Changing a Minibinder Against a Bacterial Methyltransferase

Our target is a bacterial FkbM methyltransferase domain-containing protein, possibly just one domain of it: MAKTFIEIGAAGFDTCLPLAKAGWKGISIEPVPYLFERTKDQYNGLDVEVKNFAVSNRSGTVEMAVARDDGNWLSGCSHVISDNHMGYKLSSHPDRQGDFEEKITVPCVTLSYVMSFVSHVDFLKIDTEGHELNIIMDYSFILKPRFIKIEHKHVDDTLISSKLEKNGYLVWTEKDDIYALI

Our starting binder is a helical protein of 64 residues: MKEERRKRIRKEMKELLEEMKKSKNIKEFARELFSLLEQYERNGDIEAFERALDEVEEIIRKRR

In silico complex, binder last:
Amino acid sequence: MAKTFIEIGAAGFDTCLPLAKAGWKGISIEPVPYLFERTKDQYNGLDVEVKNFAVSNRSGTVEMAVARDDGNWLSGCSHVISDNHMGYKLSSHPDRQGDFEEKITVPCVTLSYVMSFVSHVDFLKIDTEGHELNIIMDYSFILKPRFIKIEHKHVDDTLISSKLEKNGYLVWTEKDDIYALI
Amino acid sequence: MKEERRKRIRKEMKELLEEMKKSKNIKEFARELFSLLEQYERNGDIEAFERALDEVEEIIRKRR
């Protein structure tokens, strides 16, 4: 059985491309249209389905603050703004308003919906710049990814880590990331 | 340079996994384990990444 990844918040940087090049099958999810196109180009010719929607704690639509495309770290900072979450929103910072002038509405689905398309997940990577808590707290873990990496710099990592541990994971929290293995 | 880094990381992972197999408290190894796994991914050493995932799953399963 081919190894499989799910990547939420692709942004065109630090993606699962090395896994795809090694023969992994994947689903890569990027809600921001220009980043979605960049992600599609990155995975061209590889066994990766690239999806243009957001992942949230519900289906429907969400509003996003779109980071200015600087070709660098900032272009990876687009984030959901319409949900109530505890994380820091970079677009709320007074010095950053020019970096997030564009707001868009995009379709969204739940992580449970995404998981319904796979029978096995070897690596789940989540980097949504502040929506990680909403995504994880909604998911039941009926299907348990073997390895999980979640960026937490914009959210409360304690709730995420506790839920992963309750689902049987070995968990480690580093400076900006939560790692879990089962 | 790239090959020498891969060899060092593979050696460190091998030694770590052998120590984990001997231990009853594998949580003590989590920091180093995840650091090495991330280094495999970033360096494109996916063969080592896959093997490490399989070995760790076995180690964790034996403690349940």

The site centres on target strands that offer hydrophobic and aromatic side chains: F123, F147, L170, W172, Y179 and L181. Target L19 and W24 extend that surface, and the charges of K3, R146, K149 and E174 lie around it. The binder meets all this with its second and third helices. The structures and binding effects here are all computed, and an experiment might disagree. We compare each design with the running best, initially the starting binder.

1. With E57→Q, predicted affinity stays about level. Binder E57, on the third helix, forms a salt bridge with target R146. Glutamine gives up the charge but still hydrogen-bonds to that arginine and rests against it, which may be compensation enough. We keep the starting binder.

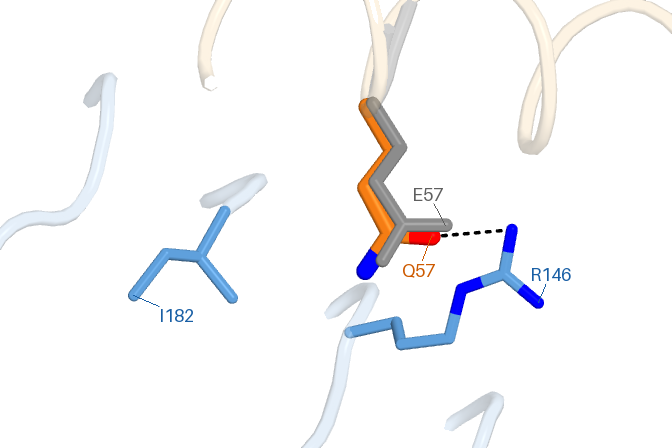
E57→Q beside target R146 and I182, with the old side chain in gray, the new one in orange and target residues in blue. Dashes in these pictures mark polar contacts in a single prediction; the text counts only contacts that most of the models share.

2. The change is K7→R, and the result is predicted to bind about as tightly as the running best. Position 7 is on the binder's first helix, where neither lysine nor arginine makes lasting contact with the target. One positive side chain replaces another away from the interface, and we leave the change behind.

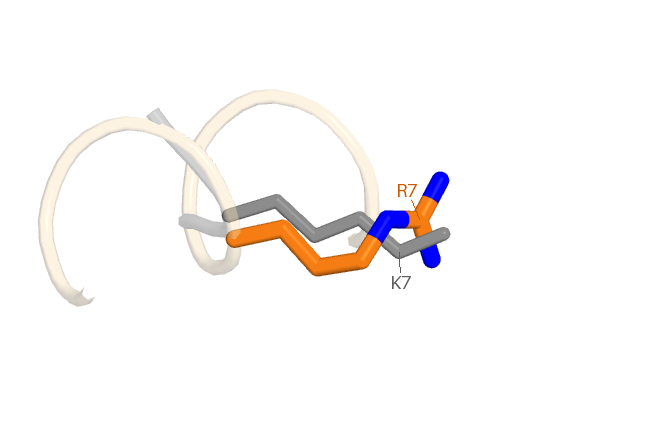
K7→R, with no target residue near enough to be drawn.

3. If we build in F49→G, the target is expected to find a far looser partner. Binder F49 reaches from the third helix to target L19, W24 and F147. Glycine removes the whole side chain and tends to destabilize helices. The model cannot place this binder reliably, so we can only infer that the missing hydrophobic contact matters.

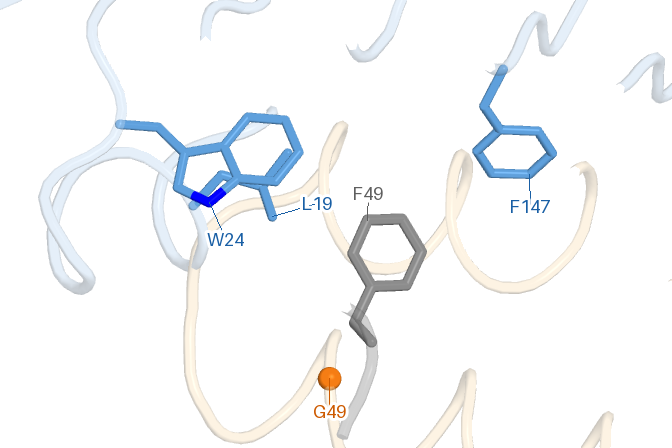
F49→G, overlaid on the earlier pose, with target L19, W24 and F147.

4. R31→Q has little effect on predicted binding. Binder R31, on the second helix, lies against target W172 and pairs with E174. Glutamine keeps the tryptophan contact and loses the salt bridge, so that charge pair looks dispensable here, as solvent-exposed pairs often are. The running best stands.

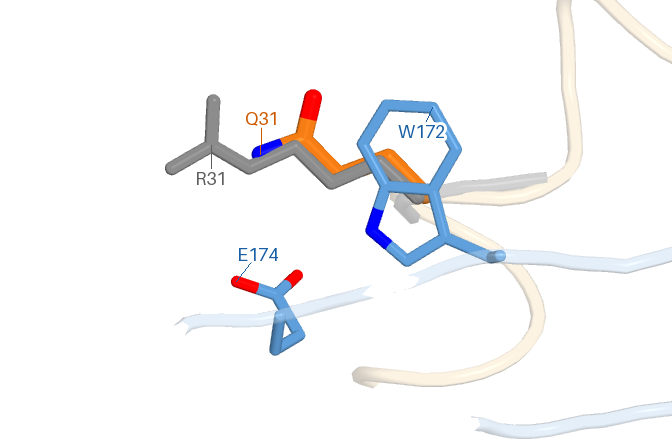
R31→Q beside target W172 and E174.

5. With K27→T, predicted affinity goes sharply down. Binder K27, on the second helix, leans on target L170, presumably through the long hydrocarbon part of its side chain. The short, branched threonine makes no persistent contact. The binder also shifts position, and its A30 loses L170 too, suggesting that lysine helps seat this end of the helix.

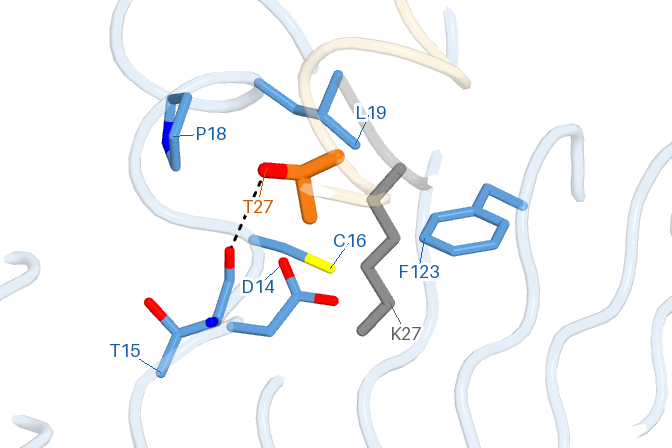
K27→T, with the old binder overlaid on the new pose and target D14, T15, C16, P18, L19 and F123 drawn.

6. Here we evaluate F49→A/E50→Q/L53→S, and the model gives a much looser binder than the running best. All three sit on the third helix. Besides F49's hydrophobic contacts, binder E50 touches target K3 and hydrogen-bonds to W24, while L53 covers F147 and makes a backbone hydrogen bond to R146. No dependable pose emerges. Stripping away two large nonpolar side chains is a plausible cause, but we cannot separate the changes.

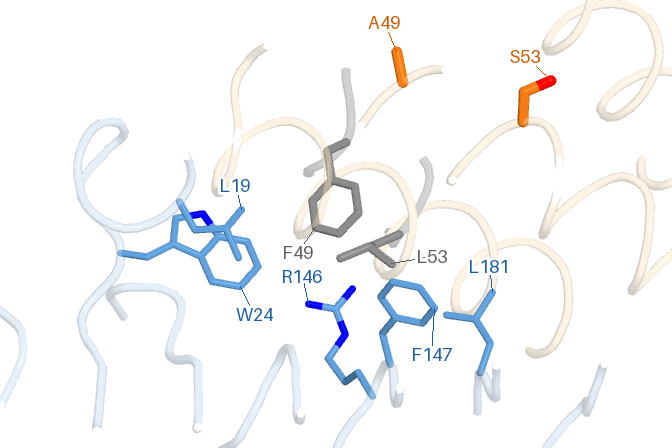
L53→S and F49→A, overlaid on the earlier pose, with target L19, W24, R146, F147 and L181.

7. Given R31→E/L33→H/E57→K, the target is predicted to find a much looser partner. Two changes reverse charges in salt bridges, so binder E31 would face target E174, and binder K57 would face target R146. Histidine also replaces the leucine that touches target L181. The pose is too uncertain to read. Repelling a partner may cost more than simply going neutral, although the histidine could be responsible as well.

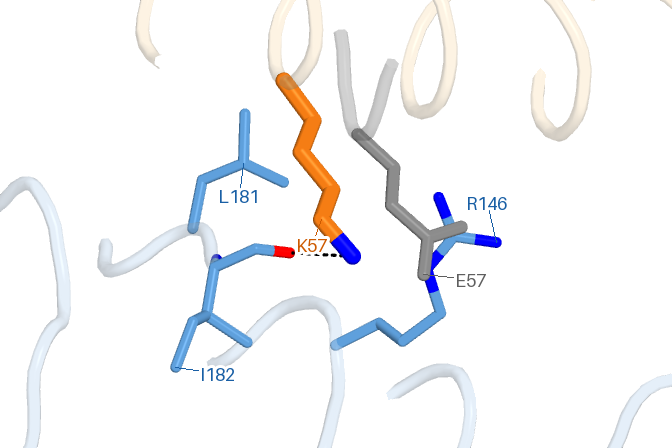
E57→K beside target R146, L181 and I182.

8. E38→D improves predicted binding. Binder E38, on the second helix, pairs with target K149 and hydrogen-bonds to Y179, but sits near the like charge of D177. Aspartate, one carbon shorter, keeps the salt bridge and still touches Y179, while dropping the hydrogen bond and the approach to D177. Binder E41 also gains a salt bridge with target K125. Relief from repulsion may help, though that approach also disappears in designs 1, 2 and 4 without benefit. We carry D38 forward as the running best.

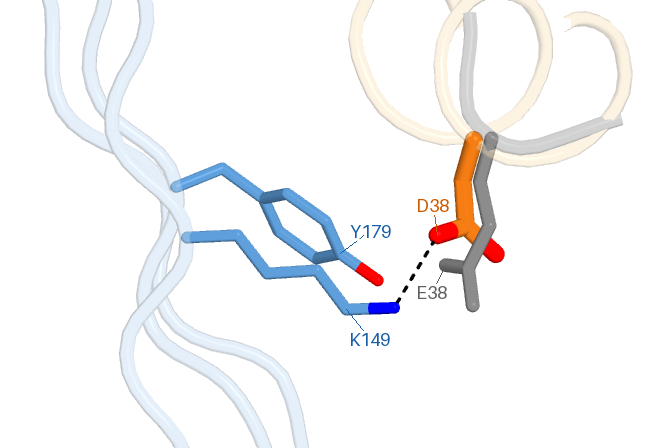
E38→D beside target K149 and Y179.

9. With F34→S, computed affinity falls steeply. Binder F34, in the middle of the second helix, spreads across target F147, L170, W172, Y179, A180 and L181. Serine hydrogen-bonds to W172 and touches E174 and Y179, but leaves the rest of that patch, and binder L33 loses target L181. In this setting, the new contacts apparently cannot repay the lost burial. The running best keeps F34.

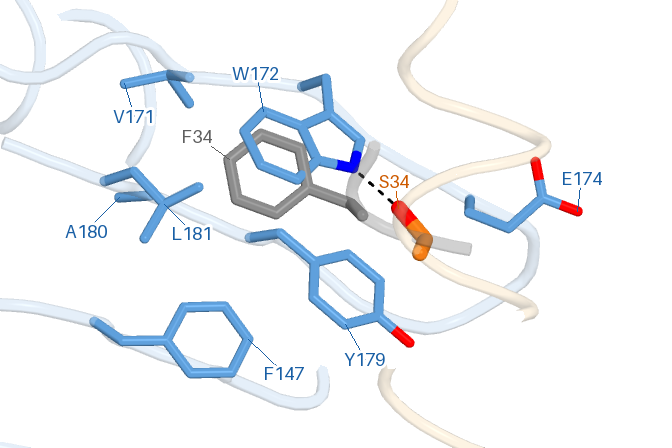
F34→S among target F147, W172, E174, Y179 and L181.

10. The changes are E41→G/F49→A/E57→Q, and the resulting binder is predicted to be far looser than the running best. Glycine gives up binder E41's contact with target F123 and its salt bridge with K125. Alanine no longer reaches target L19, W24 or F147. Q57 hydrogen-bonds to target R146 and the backbone of I182. Since E57→Q alone made little difference earlier, suspicion falls on the other two.

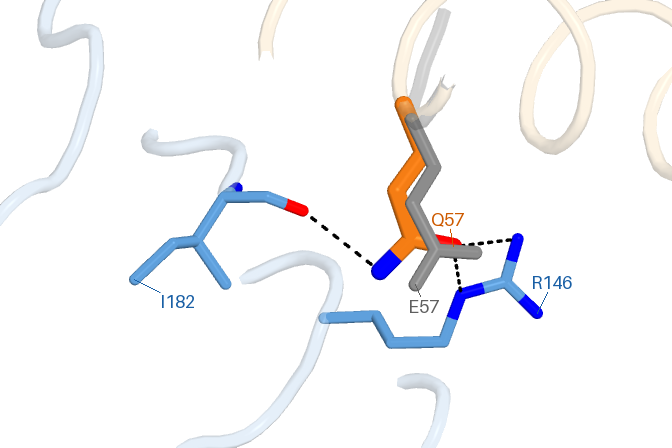
E57→Q beside target R146 and I182.

11. If F49→L goes in, the target is expected to find a far looser partner. Leucine is still hydrophobic and suits a helix, yet the model finds no reliable placement. Taken with the glycine result, this suggests that target L19, W24 and F147 need the size and flat face of an aromatic ring. We keep F49.

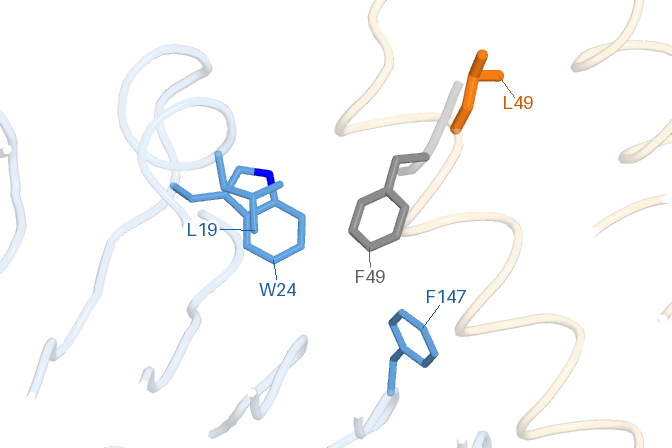
F49→L, overlaid on the earlier pose, with target L19, W24 and F147.

12. L33→A/F49→Y/I60→M greatly weakens predicted binding. Alanine loses binder L33's contact with target L181. Tyrosine retains phenylalanine's partners, and methionine, late in the third helix, keeps target L181 while trading I182 for L170. Binder E41 also loses target F123 and K125. Tyrosine's hydroxyl might be awkward in a nonpolar pocket, but this design cannot tell us which change costs most.

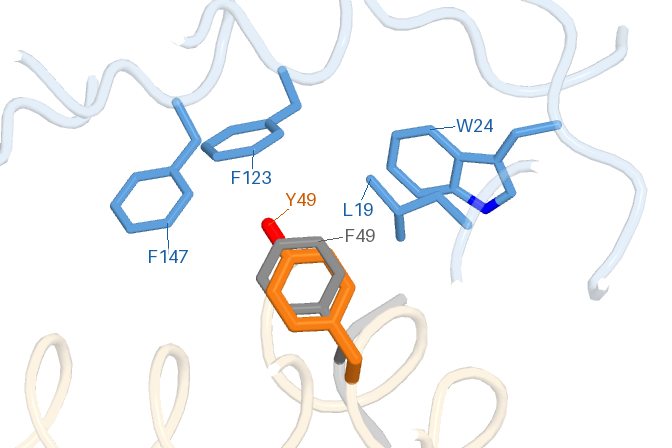
F49→Y among target L19, W24, F123 and F147.

13. With A30→N, predicted affinity drops a long way. Binder A30, on the second helix, fits against target L170 and W172, one turn from binder F34. The variant has no trustworthy pose. Perhaps a larger, polar side chain cannot be accommodated while that bulky ring sits next door. The running best is unchanged.

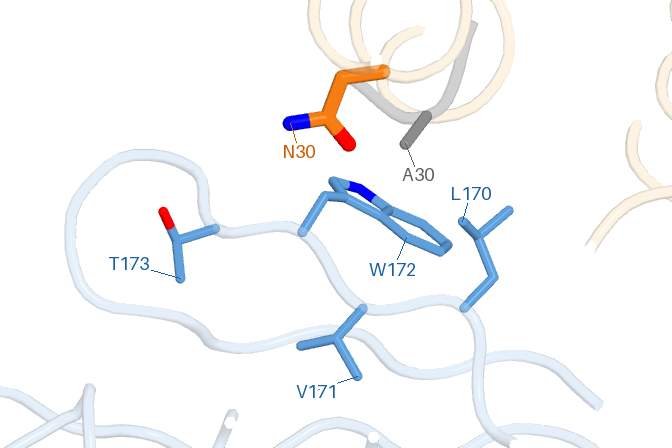
A30→N beside target L170, V171, W172 and T173.

14. We now evaluate A30→N/F34→S/E41→I, and the model gives a tighter binder than the running best. Notice that two of these changes each did badly alone. Together, binder N30 makes a backbone hydrogen bond with target W172, S34 hydrogen-bonds to that same residue, and binder L33 now touches it too. I41 trades glutamate's contacts with target F123 and K125 for a nonpolar contact with P18, and removes a negative charge near D14. Removing the ring may make room for asparagine, but isoleucine is never tested alone, so credit belongs to the set. We carry all three forward.

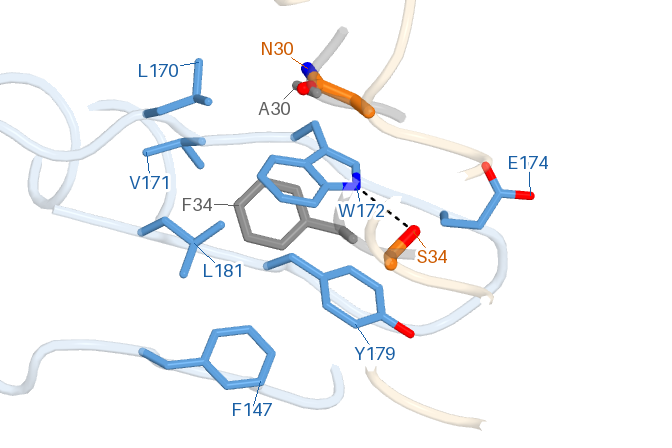
F34→S and A30→N among target F147, L170, W172, E174, Y179 and L181.

15. If we add E50→R/I60→F/R64→K, the target is predicted to find a far looser partner. Arginine loses binder E50's hydrogen bond to target W24 and brings a positive charge close to K3. Phenylalanine keeps target L170 but loses L181. At the binder's tip, lysine drops R64's hydrogen bond to the backbone of target G168. Binder N30's hydrogen bond to target W172 also goes. Any of these could contribute, and we keep none of the changes.

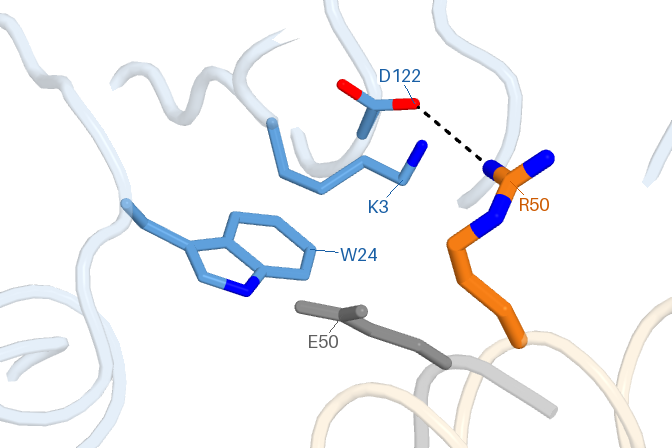
E50→R beside target K3, W24 and D122.

The best overall is design 14, carrying A30→N/F34→S/E38→D/E41→I. It has a confidently modelled interface and is predicted to bind far better than the start: MKEERRKRIRKEMKELLEEMKKSKNIKEFNRELSSLLDQYIRNGDIEAFERALDEVEEIIRKRR

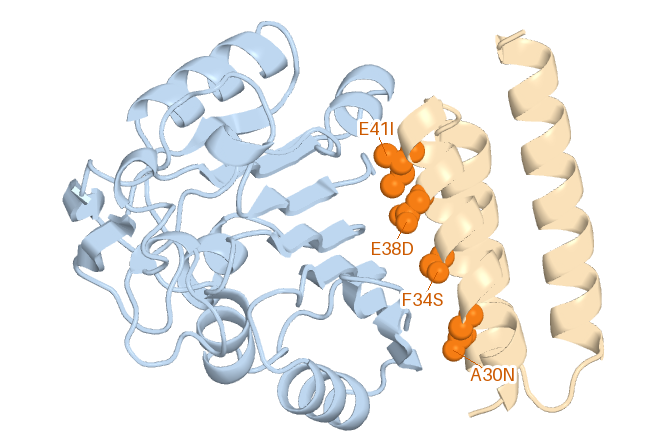
The final complex, with the target in pale blue, the binder in pale orange and the side chains that differ from the start as orange spheres.

So what does this target want? The predictions favor phenylalanine at binder position 49, against target L19, W24 and F147, a long side chain such as lysine at 27, against L170, and the short acid aspartate at 38, beside K149. Around target W172, they favor polar N30 and S34 when these arrive together with nonpolar I41, which meets P18.

The favored design also keeps hydrophobic side chains at binder 33, 37, 46, 53 and 60, acids at 50, 54 and 57 facing the target's K3 and R146, and R64 reaching G168, though their individual worth is less certain. Positions 31 and 57 each tolerate glutamine in the starting binder.

The predictions argue against shrinking F49, putting threonine at 27, or introducing N30 or S34 alone. More tentatively, they discourage placing like charges opposite target K3, R146 or E174.